Target, an isochorismatase family protein from Megasphaera micronuciformis: MIISVIIQRFHGRKKEGIMKALVVIDIQNMLIRMKPYESTRFLQRVGILIEQARKKGIEVIYVRHKSDSLVPGTKDWQIHEAVAPKEGEKIIEKTYPSSFKDTDFDTYLKDKGIDNLILVGMQVEYCVDTTIRVAFEKNYKITVPQGGTTTFDTKNMPAANIRIHHEKIWDRVFGRVLPLEEVLSFMDEK

Starting design, an 85-residue minibinder: SWRRELLDSDNPDFRRARRLYRIFRAVDLSDRQELARLMIEAVDALDAVPDGDALAAAVRAYMSELFTRLFFGGDVLDADDDDDD

Predicted complex (target, then binder):
């Protein structure tokens, strides 16, 4: 009993907080052509994060949605060139808001020993929000860069308000929402 | 309303969007593949409309809400949302 507690504590220290992934959700050509809020700056922020992740050996995982209007093989279905995957980077294909539902995402993360997710992408209130909440329930640690998500204006709410509202909900409840520079510093941590 | 403004507009930049808006109002909800094809055409039509125009912004919000409903398999008709027609 005492030996089991010591062994678990040693293994916890050994594995703690080391394996991060940057998860890029649904940044596909059709969605960008619809001109989401801050699309140019959004793509630039995500590009900076991808570049830093690759430089620091942090895995970049893409999530790509398919549907009747996002048909595999079409230009509109492709991940936008500004954030394009490199050869060998994992792409999770999904048909639901959650990146976990009916996908190999959880198995892939566990096989890699990934326990810290840095989440970016779109849409804030759909695929990003759903993925954050499911990841939280699965005990992943979550970081969202401020302005690393986007969405569209709706009839009743501007996209800017949708993003700020969700960032406030996520922060300190499901994970943490940090300025871009603090996320870049987090990526530098061993 | 933006709907009436769109339908009454002579601006050629809105011609394709205006035609597709009329089609979307009449389309059969049960034909999901046709709706998806029409949505792809609608996104193409939005490329022609001016940035920063208030009418263009309203049209984009409508089309993005329709796209989101198609994206997640929900109902796509907004018949109850159009009080002016």

The site combines a helical stretch of the target (M30, L31, R33, M34) and neighbouring K35 with residues around H65 to L70, Q123 to C127 and F152 to K155. The binder meets it mainly with its third and fourth helices. All structures and outcomes here are computed, not measured.

## Variant 1: A61R

Q: Would A61R hurt how this binder sticks to the target?

A: No, it is predicted to have no real effect. The alanine, in the binder's fourth helix, touches target T154. Arginine reaches D153 as well, and binder D82 gains a salt bridge with target K155. The additions bring no clear benefit, so A61 stays.

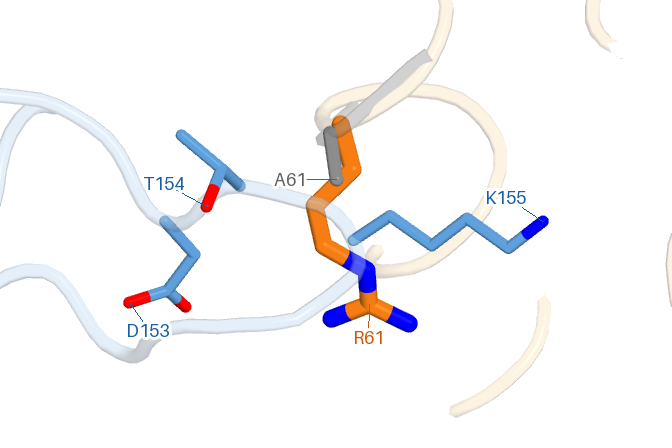
A61R beside target D153, T154 and K155, with the old side chain gray, the new one orange and target residues blue. Here and below, any dashes link polar atoms that lie close in one sampled model; the description keeps to bonds found in a majority of the models.

## Variant 2: F71P

Q: Is the F71P variant a stronger or weaker binder than the working design?

A: Much weaker, by prediction. Binder F71 rests against target H65 and L70, and its backbone hydrogen-bonds to H65. With proline, no reliable bound arrangement emerges. Proline lacks an amide hydrogen and constrains the backbone, so it probably distorts this part of the fourth helix.

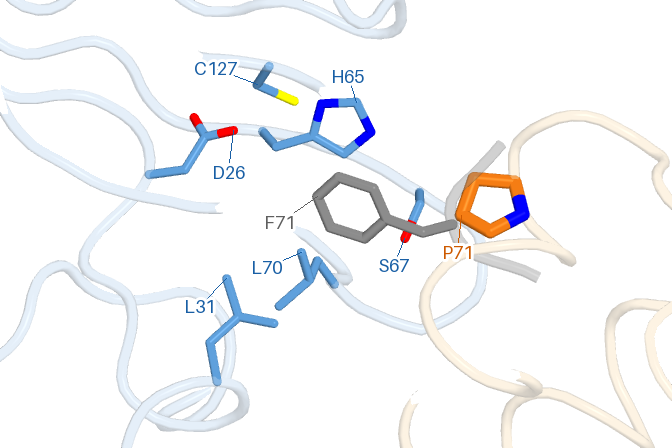
F71P with target residues including H65 and L70.

## Variant 3: T68R

Q: Does the T68R variant gain or lose affinity for the target?

A: It loses predicted affinity. Binder T68, also in the fourth helix, hydrogen-bonds to target Q123 and lies against Y126. The arginine variant cannot be placed with confidence, perhaps because a long, charged side chain does not fit where a compact threonine does.

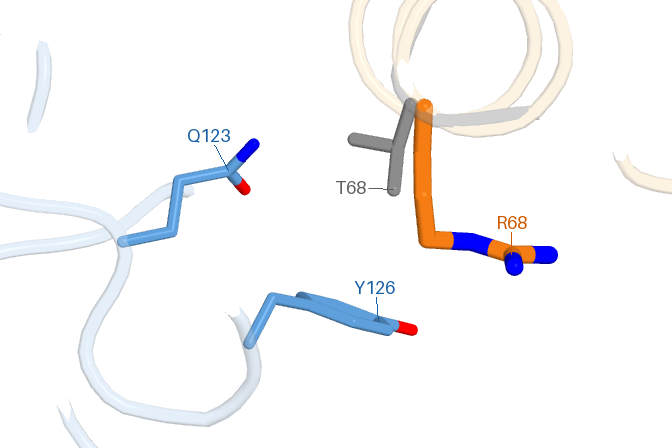
T68R beside target Q123 and Y126.

## Variant 4: R37Q

Q: Is R37Q likely to be harmful to binding?

A: No, it is predicted to be beneficial. Binder R37, in the third helix, has no lasting contact with the target, whereas glutamine hydrogen-bonds to target R33 and D76. A neutral amide can both donate and accept hydrogen bonds, which plausibly suits this oppositely charged pair better than another positive charge does.

Nearby contacts shift too: binder A36 trades target D68 and S69 for M30, while binder R32 and Q33 reach target S69 and V71, respectively. R37Q joins the working design.

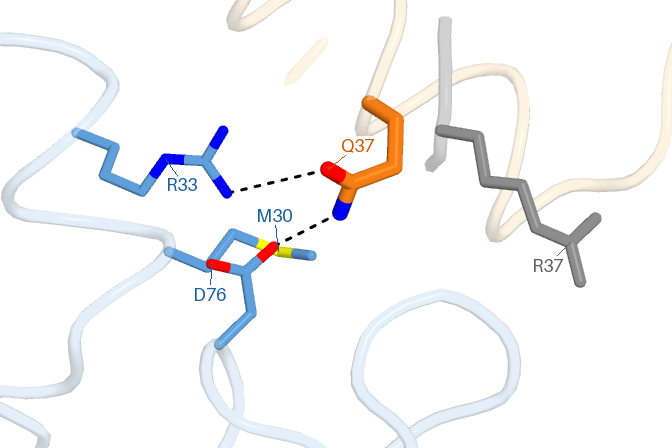
R37Q near target M30, R33 and D76, with the old binder laid onto the new pose.

## Variant 5: F71K

Q: If the F71K variant were built, would it beat the working design at binding the target?

A: Probably not; they are predicted to be even. Binder F71 now touches target L31, H65 and L70, with a backbone hydrogen bond to S67. Lysine gives up L70, keeps the rest and adds a hydrogen bond to target Q123. Its hydrocarbon stem may partly replace the ring while, unlike proline, suiting the helix. F71 stays.

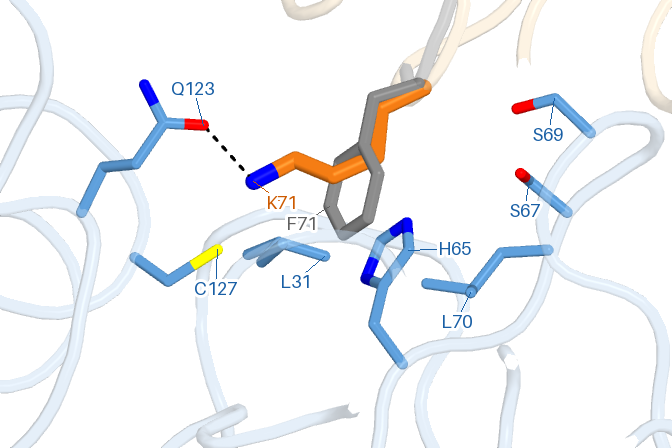
F71K among target residues including L31, H65, S67, L70 and Q123.

## Variant 6: F72E

Q: What is the impact of F72E on binding strength?

A: Predicted binding strength falls sharply. Binder F72, in the fourth helix, nestles among target H65, P97, Y126 and C127. Glutamate leaves the complex without a convincing pose. It likely fails because it removes a broad nonpolar surface and puts a charge into largely nonpolar surroundings.

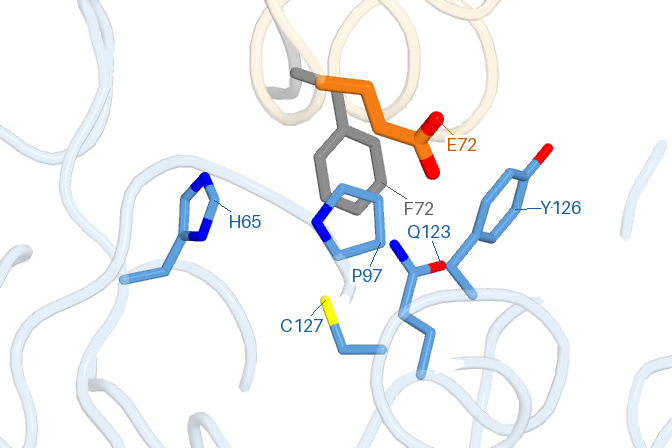
F72E among target H65, P97, Q123, Y126 and C127.

## Variant 7: D10Q

Q: Would D10Q weaken the binder's hold on the target?

A: No, the prediction shows little change. Position 10 sits in a binder loop, and neither aspartate nor glutamine makes steady contact with the target. Removing a charge away from the interface seems to matter little, and D10 stays.

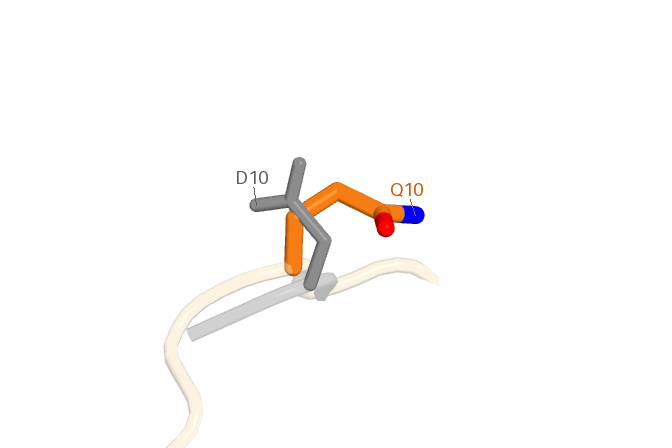
D10Q, with no target residue close enough to be drawn.

## Variant 8: F67W

Q: Does the F67W variant bind more strongly or more weakly than the working design?

A: Far more weakly, according to the prediction. From the fourth helix, binder F67 spans target M30, L31, M34 and F152. Tryptophan keeps the helical residues but loses F152, and binder I40 gains contact with target M30. The larger ring system may be unable to settle into the same hydrophobic space.

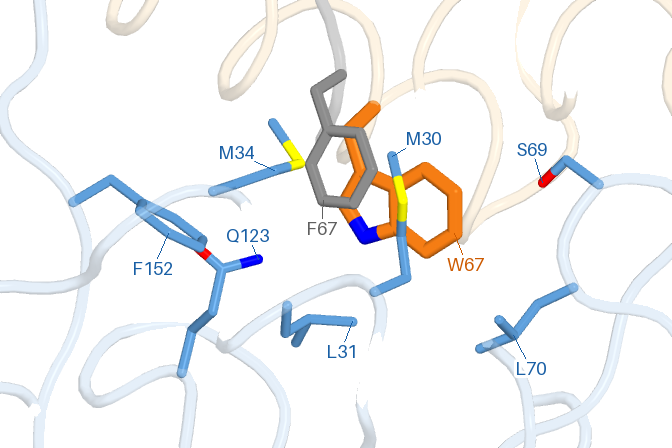
F67W with target residues including M30, L31, M34 and F152.

## Variant 9: T68S

Q: Is affinity gained or lost with T68S?

A: A great deal of predicted affinity is lost. Yet serine, like threonine, hydrogen-bonds to target Q123 and touches Y126. Binder D47 loses contact with target K35, but that also happens with the neutral F71K, so the contacts do not explain the drop. Taken with T68R, it suggests a close fit for threonine, methyl group included.

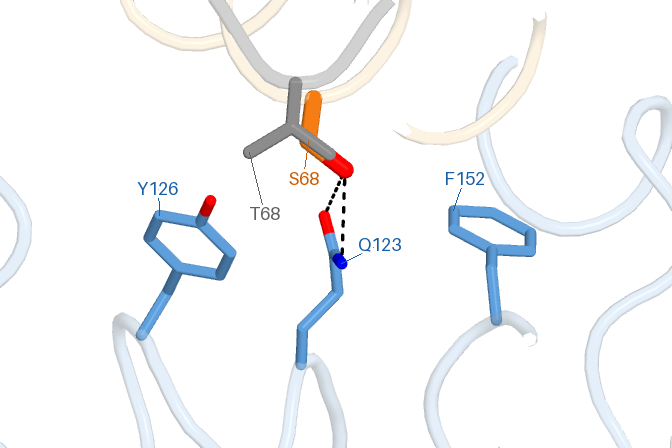
T68S beside target Q123, Y126 and F152.

## Variant 10: I40V

Q: Is I40V likely to harm binding?

A: No, it is expected to be neutral. Binder I40, in the third helix, leans on target R33 and M34, and the slightly smaller valine does the same. Binder Q37 loses its hydrogen bond to target R33, and binder D47 its contact with target K35, at no evident cost. Either branched side chain appears adequate, and I40 stays.

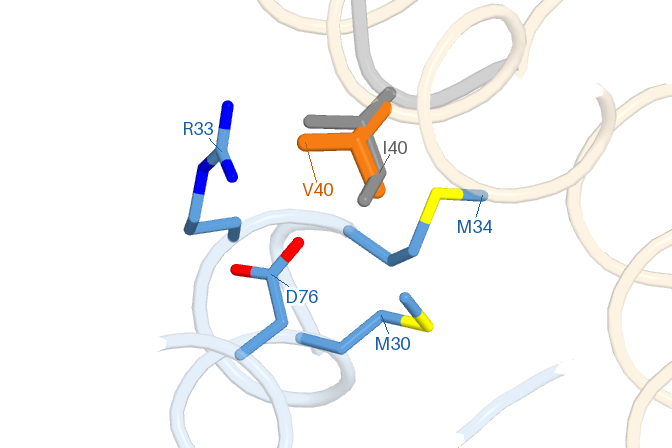
I40V near target M30, R33, M34 and D76.

## Variant 11: F67M

Q: Would the F67M variant outdo the working design at binding?

A: Probably not; it is predicted to fall far short. Where binder F67 bridges target M30, L31, M34 and F152, methionine yields no trustworthy pose. It is hydrophobic too, but its flexible chain presumably cannot stand in for a flat, rigid ring.

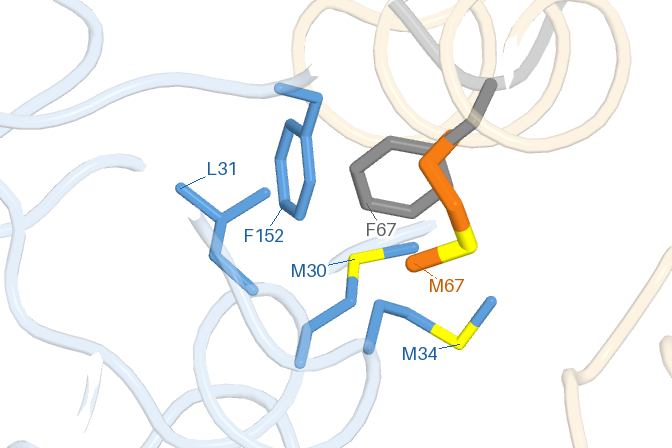
F67M among target M30, L31, M34 and F152.

## Variant 12: F67L

Q: How does F67L affect binding strength?

A: Predicted binding strength decreases. Leucine holds on to target M30 and M34 but misses L31 and F152, which phenylalanine reaches. Binder F71 gains contact with target D26 and a backbone hydrogen bond to H65, while binder A36 leaves target M30. With tryptophan, methionine and leucine all faring worse, the patch appears to select for phenylalanine's shape.

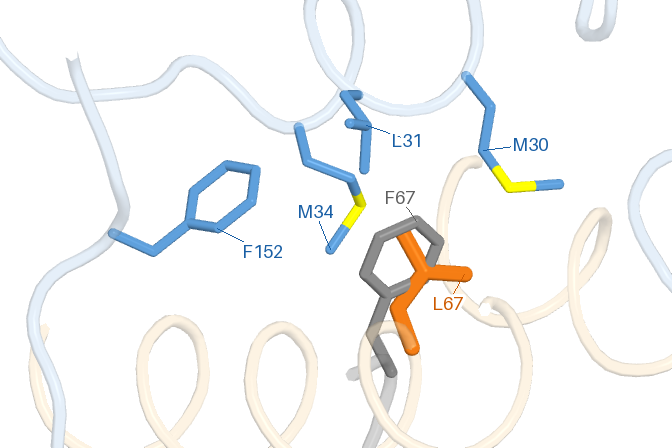
F67L among target M30, L31, M34 and F152.

## Variant 13: L70A

Q: Would L70A hurt the binder's grip on the target?

A: Yes, it is predicted to hurt badly. The binder's L70, in the fourth helix, lies against target S69 and hydrogen-bonds to it through the backbone. With alanine, the binding pose becomes uncertain. Alanine could offer the same backbone bond, so the missing bulk is the likelier cause, whether it supports the interface or the binder's own fold.

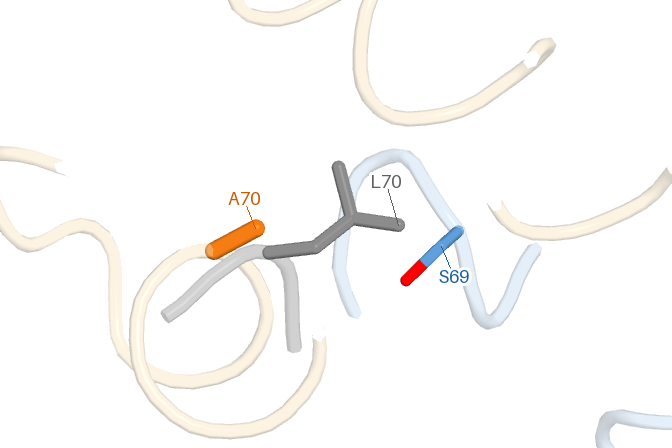
Binder edit L70A beside target S69.

## Variant 14: S64Q

Q: Is the S64Q variant stronger or weaker than the working design?

A: It is predicted to bind much more strongly. Binder S64, in the fourth helix, touches only target F152. Glutamine keeps that contact and hydrogen-bonds to the backbone of target M34, K35 and D153. Its extra reach apparently lets the amide tie together separate stretches of the site.

Binder M39 also gains contact with target M34. Some contacts lapse, including binder A61 against target T154 and the backbone bond from binder L70 to target S69. S64Q is carried forward.

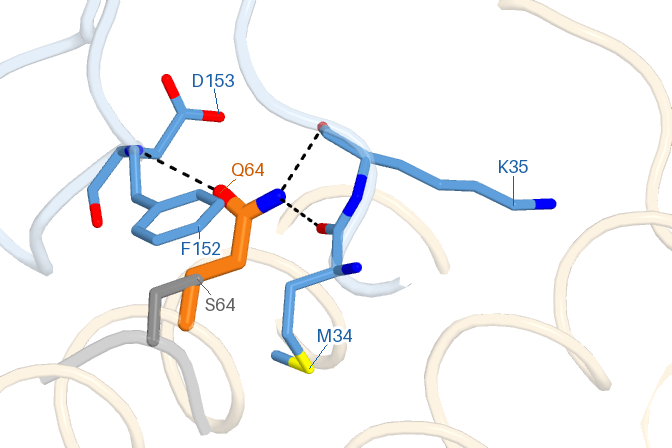
S64Q among target M34, K35, F152 and D153.

## Variant 15: D47E

Q: Does the D47E variant gain affinity or lose it?

A: It suffers a large predicted loss. Binder D47, in the third helix, forms a salt bridge with target K35, but the longer glutamate pairs with target R33 instead. Binder Q37 loses its hydrogen bonds to target R33 and D76, and binder M39 leaves target M34. New contacts, binder A36 with target S69 and binder F67 with target L31, do not compensate. The changed pairing may pull the helix out of position.

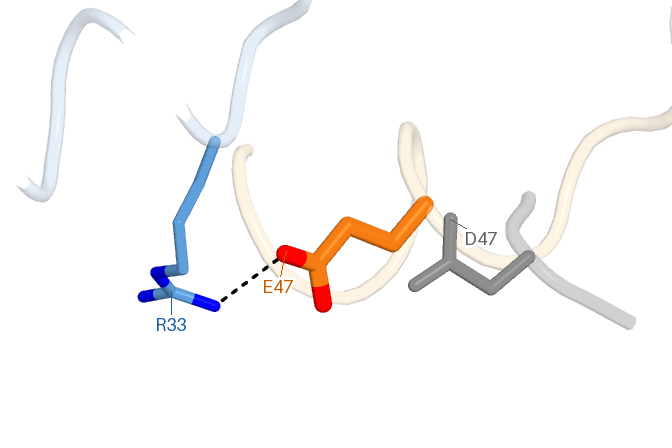
D47E beside target R33, with the old binder laid onto the new pose.

## The final design

The best design carries R37Q and S64Q. It is predicted to bind far better than the start, with a confidently modelled interface.

Final sequence: SWRRELLDSDNPDFRRARRLYRIFRAVDLSDRQELAQLMIEAVDALDAVPDGDALAAAVRAYMQELFTRLFFGGDVLDADDDDDD

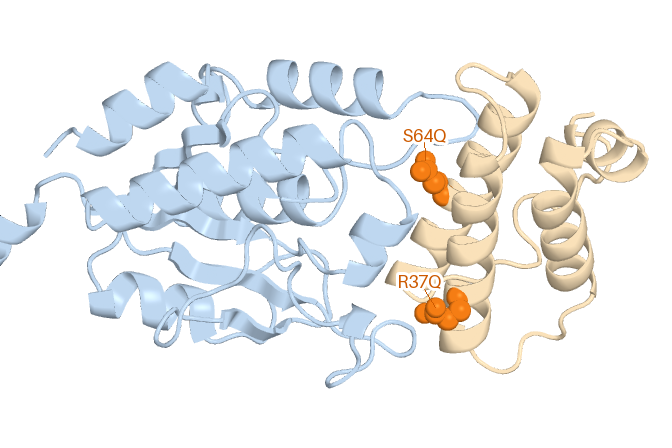
The final complex, with the target pale blue, the binder pale orange and side chains that differ from the start as orange spheres.

## What this target wants

The predictions favor a closely fitted core on the binder's fourth helix. That means phenylalanine at 67 against target M30, M34 and F152, and phenylalanine at 72 against target P97, Y126 and C127. They also favor threonine at binder position 68, bonded to target Q123, and leucine's bulk at 70.

Around that core, they favor glutamine at 64 to reach the target's backbone, glutamine at 37 for target R33 and D76, and aspartate at 47 for target K35. There is latitude at binder positions 10 and 61, while 40 accepts valine and 71 accepts lysine.

The edits to avoid, on these predictions, are proline at 71, glutamate at 72, alanine at 70 and arginine at 68. Even conservative-looking swaps at 47, 67 and 68 are predicted to be costly.